# A minibinder against a bacterial HEPN domain-containing protein

The target was a bacterial HEPN domain-containing protein.

Target sequence: MLTVSNGKPSQVVLRRATSTAYYALFHTLAACGANLLIGGTKSTRSNEAWRQVYRALEHGFAKNTCRNGEIISKFPKGIEDFANMFVAMQEKRHKADYDPTVSFSKSAVRQDINAAEEAMRAFEVEHRRDRCAFAAYVLFKNRN

Starting binder sequence: SEEIEEELEELLDQIDRILERPLDPEADEEFKAKNPPNGKATIRLARAFLETDPEEFLEKVKGFLKPLLQ

Computed backbone of the complex, before any changes:
């Protein structure tokens, strides 16, 4: 139910906002990987390869790599903060989607959306070499 | 009304498919693999969920979804 009750957003709306904010981070990262590894210009890149890389990002694997503090701390701050926000928001998204006992407040959800948007902005201004290295780290298993 | 609630449920299902389609191999040939969501449009949709009155929700959310469908 997407109705507002007594001037407050319903839990359905709050959970959707939370889940959608996580997906903003997810698609930011997926596009980063595809754009930097394959190419960002549709008319000159292999669009099939671009879609393959875009689809390579997996929720669980990306969470595991993002929460490895020893590796993540070696990246610039905007990337480290993005990785930390990605993990935090995925955990909140899981609760929003699957845990009916958790209650979400409008102020906390607004804070999360603001933080996710700032994390995206700070990530996107980091140097492309560092963003590319990060994308490779979260997309591909270490073999050896 | 029941018609409005059915339309909302269909819109939510469409949003779920839009957000998940790049990840779901079974869905990608039918639904928007050509136009994956971008992060900026997605965060704006999240804010619209939070800030839109229920009576206006259908029209405003449809407006936010158009860039994601194109």
């Amino acid at each position: 139910m997407l109705t507002v009750s007594n001037g407050k957003p319903s839990q359905v709306v709050l959970r959707r906002a939370t889940s959608t904010a996580y997906y903003a981070l997810f698609h930011t990262l997926a596009a980063c990987g595809a754009n930097l590894l394959i190419g960002g210009t549709k008319s000159t890149r292999s669009n099939e390869a671009w879609r393959q890389v875009y689809r390579a990002l997996e929720h669980g694997f990306a969470k595991n790599t993002c929460r490895n503090g020893e590796i993540i701390s070696k990246f610039p701050k905007g990337i480290e903060d993005f990785a930390n926000m990605f993990v935090a928001m995925q955990e909140k998204r899981h609760k929003a989607d699957y845990d009916p006992t958790v209650s979400f407040s409008k102020s906390a959800v607004r804070q999360d959306i603001n933080a996710a948007e700032e994390a995206m902005r700070a990530f996107e201004v980091e140097h492309r070499r560092d963003r590319c290295a990060f994308a490779a780290y979260v997309l591909f298993k270490n073999r050896n | 009304s029941e018609e409005i609630e059915e339309e909302l449920e269909e819109l939510l299902d469409q949003i779920d498919r839009i957000l998940e389609r790049p990840l779901d191999p079974e869905a990608d040939e039918e639904f928007k693999a050509k136009n994956p969501p971008n992060g900026k449009a997605t965060i704006r949709l999240a804010r619209a969920f939070l800030e839109t009155d229920p009576e206006e929700f259908l029209e405003k959310v449809k407006g936010f979804l158009k860039p994601l469908l194109q």

All structures and outcomes described here were predicted by a model rather than measured, and real binding may differ.

## Binder prolines in the loop and helix 3

The first variant, P36A, ranked worse than the starting design. Pro36, in the binder's loop, had rested against the target's Trp50 and Tyr54, and with alanine the binder could not be placed reliably. Proline probably offered both a ring to lay against these aromatic side chains and a restraint on the loop.

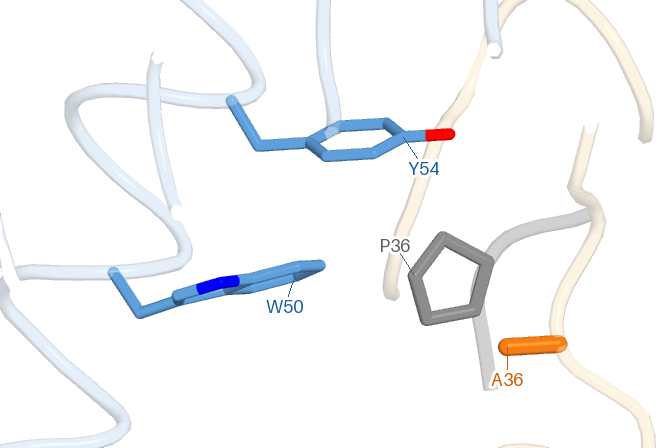
P36A beside target Trp50 and Tyr54, with the old side chain in gray, the new one in orange and target residues in blue. These views use one predicted model apiece and draw its polar contacts as dashes; some don't hold up in repeat predictions, and the text doesn't count them.

P54A, in binder helix 3, also came out behind in the prediction. The proline had touched the target's Thr3 and Val4, whereas alanine made no lasting contact, which may explain the decline.

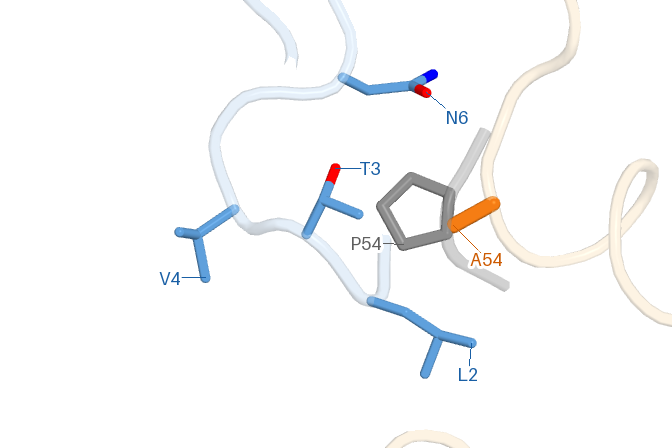
P54A with target Leu2, Thr3, Val4 and Asn6.

## Binder helix 2 along the target helix

The predicted effect of L45M was negative. Leu45 had lain against the target's Thr20, and methionine left the binder's placement uncertain. A flexible, unbranched chain may have held this spot less firmly than leucine.

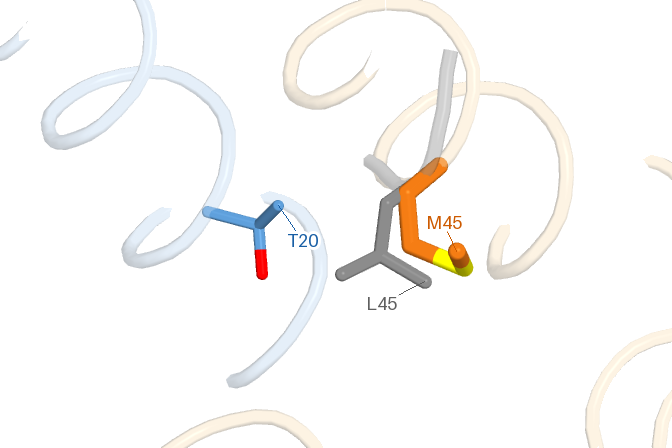
L45M next to target Thr20.

G39K ranked far worse, so the starting sequence remained the working design. Gly39 had only grazed the target's Ala24, Thr28 and Met120, and the lysine variant gave no trustworthy model of the complex. There was probably too little room for a long, charged side chain.

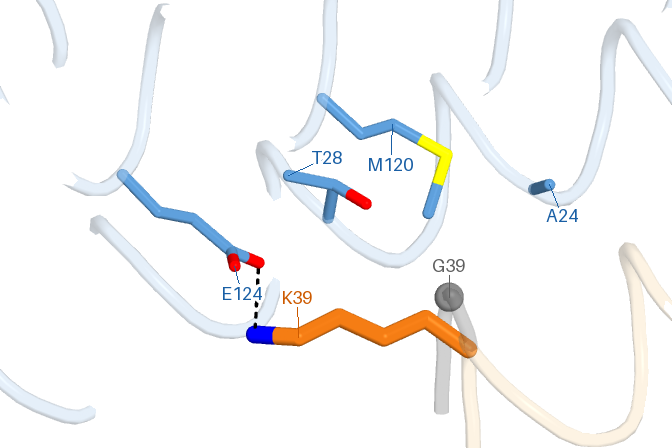
G39K among target Ala24, Thr28, Met120 and Glu124.

F49I was superior by the score and entered the working design. Isoleucine kept phenylalanine's contacts with the target's Arg16, Ala17 and Thr20 and also reached Val13. Elsewhere, binder Asp13 formed a salt bridge with target Arg16, while binder Leu19 and Leu23 met target Thr20 and Arg55, respectively. These scattered gains suggest that the binder as a whole settled differently against the target.

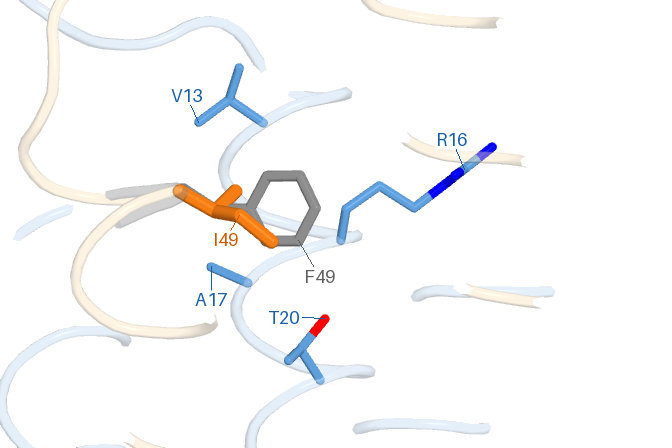
F49I with target Val13, Arg16, Ala17 and Thr20.

## The start of the binder loop

R21N came out ahead and was carried forward with F49I. Neither arginine nor asparagine had a persistent partner on the target. Binder Glu9 gained a contact with target Val12, while binder Glu20 lost its hydrogen bond to target Tyr23 and binder Pro54 parted from target Val4. These shifts do not clearly explain the improvement, though asparagine may have suited the backbone where helix 1 gave way to the loop.

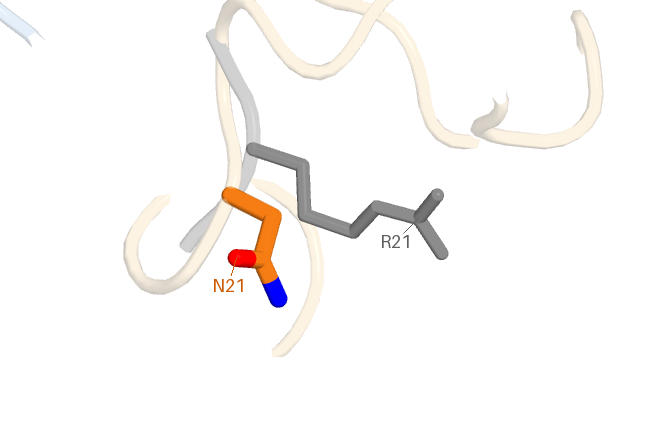
R21N, with no target residue near enough to be drawn.

## The target-facing side of binder helix 2

L50F had a strongly negative predicted effect. Phenylalanine retained leucine's contacts with the target's Lys106, Val109, Arg110 and Ile113 and added Leu14, and the hydrogen bond from binder Glu20 to target Tyr23 returned. However, binder Pro36 lost target Trp50 and Tyr54, and binder Glu9 lost target Val12. The larger ring may have tilted the binder, buying a local contact at the expense of distant ones.

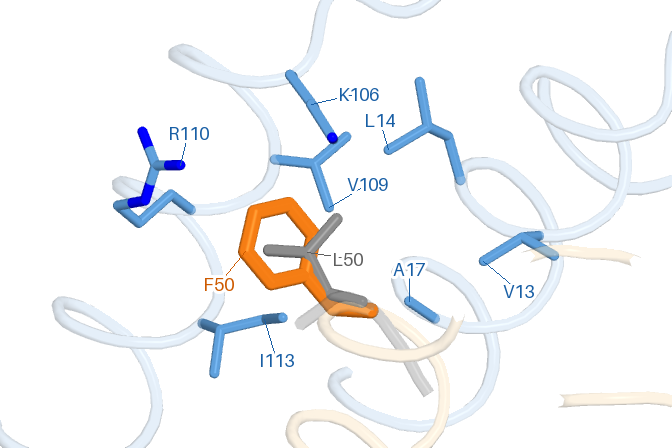
L50F among target Val13, Leu14, Ala17, Lys106, Val109, Arg110 and Ile113.

T42I ranked about level with the working design and was not kept. Like threonine, isoleucine touched the target's Thr20, Tyr23 and Ala24, and it also extended to His27. Both side chains branch at the beta carbon, so their shared shape probably mattered more than threonine's hydroxyl.

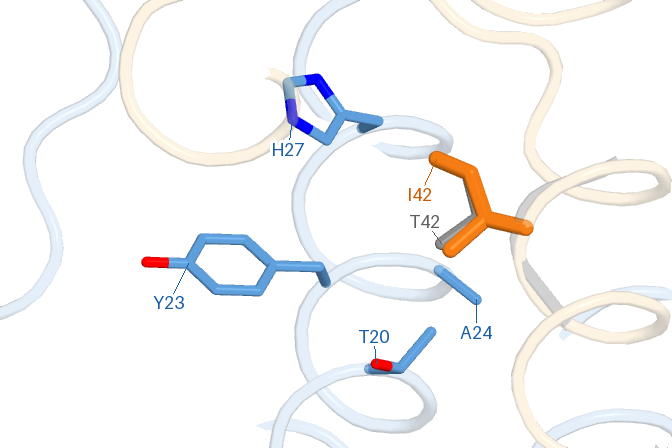
T42I facing target Thr20, Tyr23, Ala24 and His27.

## Binder helices 1 and 3

E20L, in helix 1, was far inferior by the score. Leucine still lay against the target's Tyr23, as glutamate had, but the neighbouring binder Leu19 lost target Thr20 and Tyr23, and binder Glu9 lost target Val12. Leucine might seem a natural partner for an aromatic ring, yet here it appeared to disturb the packing next door.

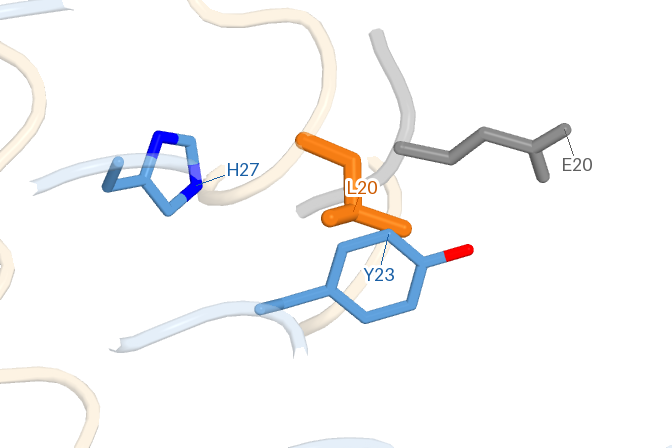
E20L near target Tyr23 and His27.

L12W, in the same helix, ranked worse. Leucine had touched the target's Val13 and Arg16, and tryptophan kept only Arg16. Binder Ile49 and Pro54 regained target Arg16 and Val4, respectively, but binder Leu23 came away from target Tyr54 and Arg55, and binder Glu9 from target Val12. The bulky indole probably could not be housed without shifting the binder.

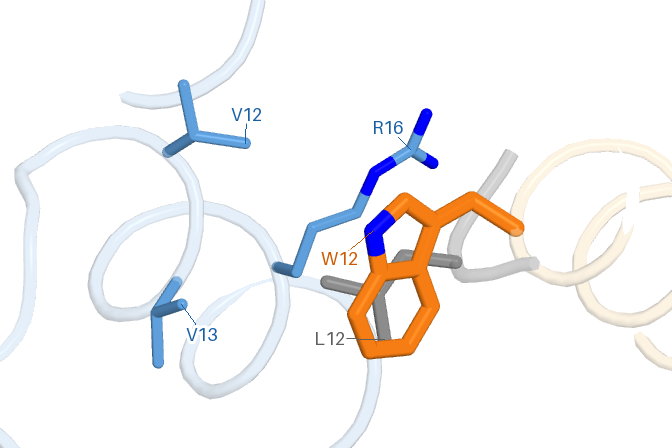
L12W with target Val12, Val13 and Arg16.

F57L, in helix 3, came out far ahead in the prediction and joined the working design. Phe57 had touched the target's Leu2 in the starting complex, but by this stage it had no consistent target contact, and neither did leucine. Elsewhere, binder Pro22 gained a contact with target Tyr54 and a backbone hydrogen bond to Arg55, and binder Ile49 regained target Arg16. Binder Glu9 and Leu19 lost target Val12 and Thr20, respectively. The benefit was presumably indirect, perhaps through a repacking of the binder's helices that presented the loop better.

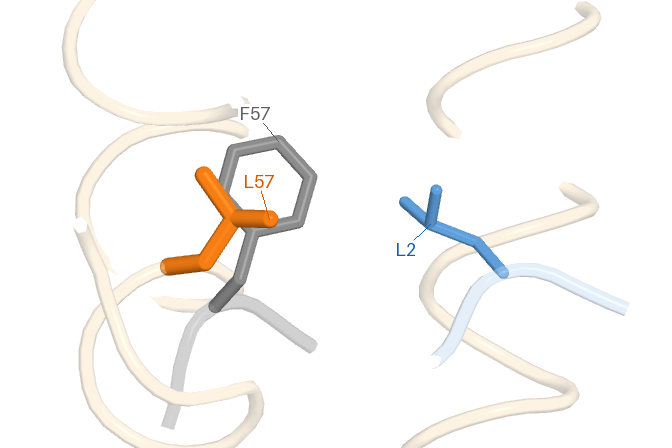
F57L shown with target Leu2.

## Around target Arg16 and Thr20

I49Y left the ranking essentially unchanged, and isoleucine stayed. Both residues covered the target's Arg16, Ala17 and Thr20. Binder Asn35 gained a hydrogen bond to target Lys42, and binder Glu9 and Pro54 reached target Leu2 and Thr3. In exchange, binder Thr42, Leu45 and Leu50 lost target Tyr23, Thr20 and Ile113, respectively. Gains and losses may have cancelled. Since tyrosine was tolerated, the earlier benefit of F49I cannot be read as a rule against aromatic rings here.

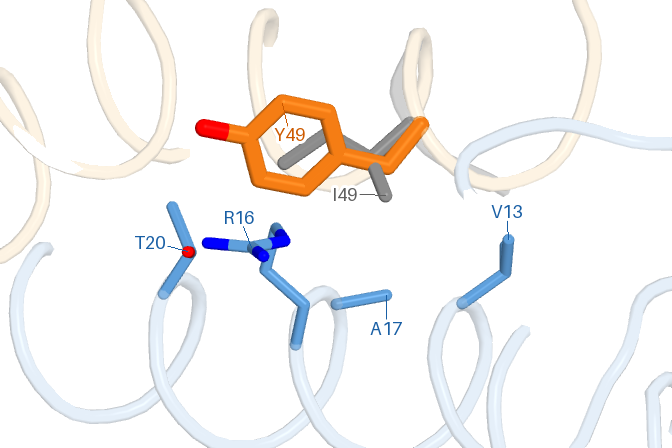
I49Y beside target Val13, Arg16, Ala17 and Thr20.

With T42W, the design fell far behind. Tryptophan kept the target's Thr20, Tyr23 and Ala24 and added His27, just as isoleucine had, and binder Ile49 picked up target Val13. But binder Leu19 lost its contact with target Tyr23 and its backbone hydrogen bond to His27, and binder Pro22 also left that histidine. The indole probably crowded out neighbours that the smaller isoleucine had left in place.

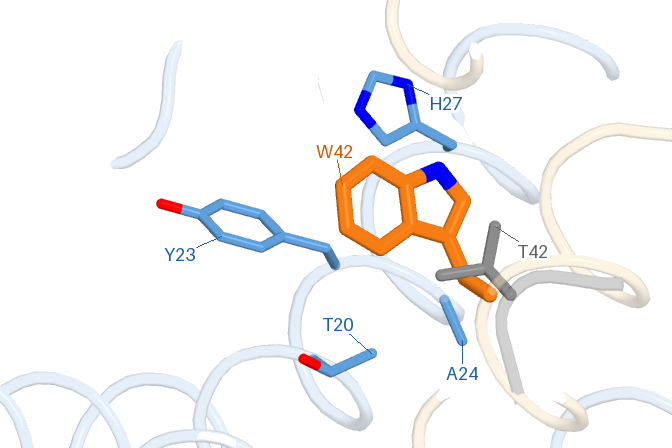
T42W with target Thr20, Tyr23, Ala24 and His27.

L12P ranked far worse. In the working design, Leu12 now touched the target's Leu2 and Arg16, and proline retained only Arg16. Binder Glu20 recovered its hydrogen bond to target Tyr23, but target Arg55 lost its backbone hydrogen bond with binder Pro22 and its salt bridge with binder Asp24. Binder Pro36 also left target Trp50. Proline lacks the amide hydrogen that a helix relies on, so it likely distorted helix 1 and displaced the loop beyond it.

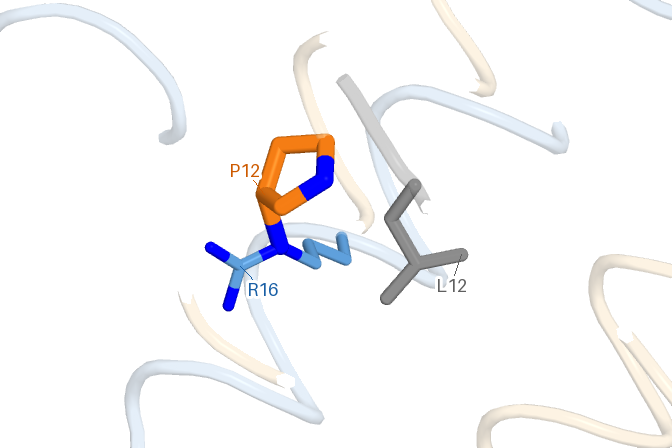
L12P near target Arg16, with the old binder laid onto the new pose.

## Around target Ile113 and Glu117

The predicted effect of I43L, in binder helix 2, was neutral, and the mutation was not retained. Leucine occupied the same patch of target Ala21, Ala24, Ile113, Glu117 and Met120, and also touched Ala116. This largely nonpolar surface seemed to accept either branching pattern.

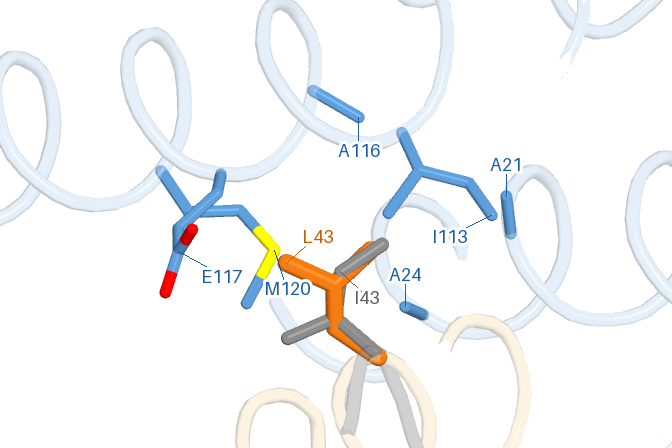
I43L among target Ala21, Ala24, Ile113, Ala116, Glu117 and Met120.

R47I, a helical turn further along, came out about even, so arginine remained. Isoleucine preserved the contact with the target's Ile113 but gave up the hydrogen bond to Asn114 and the salt bridge with Glu117. Those polar links may have added little, as often happens where water competes for them, or better nonpolar packing may have offset their loss.

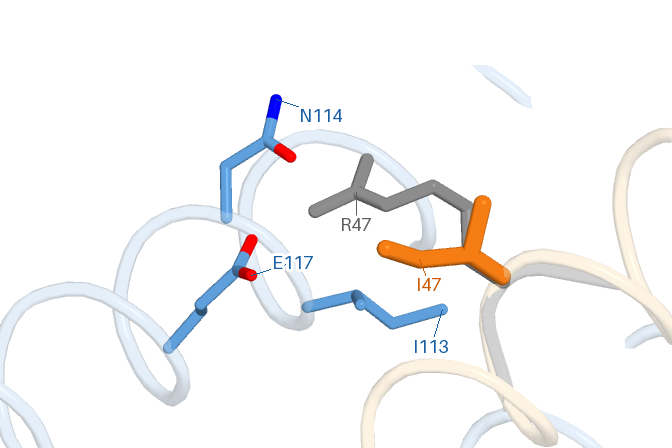
R47I with target Ile113, Asn114 and Glu117.

## The whole interface

The best design combined F49I, R21N and F57L. It ranked far better than the start, and its interface was predicted with confidence.

Final binder sequence: SEEIEEELEELLDQIDRILENPLDPEADEEFKAKNPPNGKATIRLARAILETDPEELLEKVKGFLKPLLQ

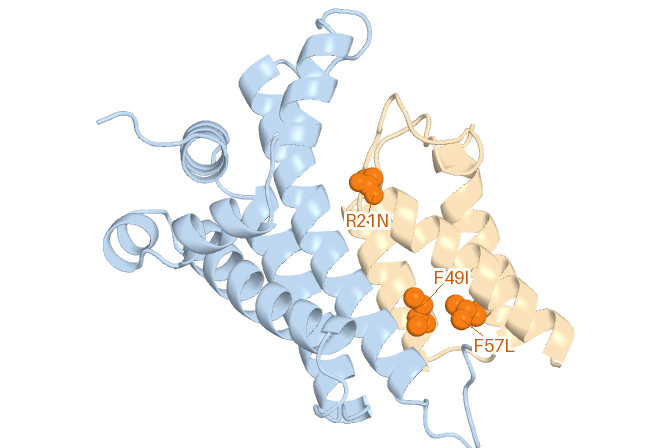
The final complex, with the target in pale blue, the binder in pale orange and the side chains that differ from the start as orange spheres.

The predictions favored a binder whose helix 2 laid compact, mostly nonpolar side chains across the target helices bearing Thr20 and Ile113. On the binder, that meant threonine or isoleucine at 42, isoleucine or leucine at 43, leucine at 45 and 50, and glycine rather than lysine at 39. Position 49 accepted isoleucine or tyrosine, and position 47 did not need its charge.

The binder's loop covered the target's Trp50 and Tyr54 with Pro22, Leu23 and Pro36, while helix 1 set Leu12, Asp13 and Asp16 against target Arg16. Of these, only Pro36 and Leu12 were varied, and both were preferred to their replacements, as were binder Glu20 and Pro54. Away from direct contact, the predictions favored asparagine at 21 and leucine at 57.

They disfavored large aromatic rings at binder positions 12, 42 and 50, leucine at 20, and proline in the middle of helix 1. Each of those mutations still touched the target but came with a loss of contacts elsewhere.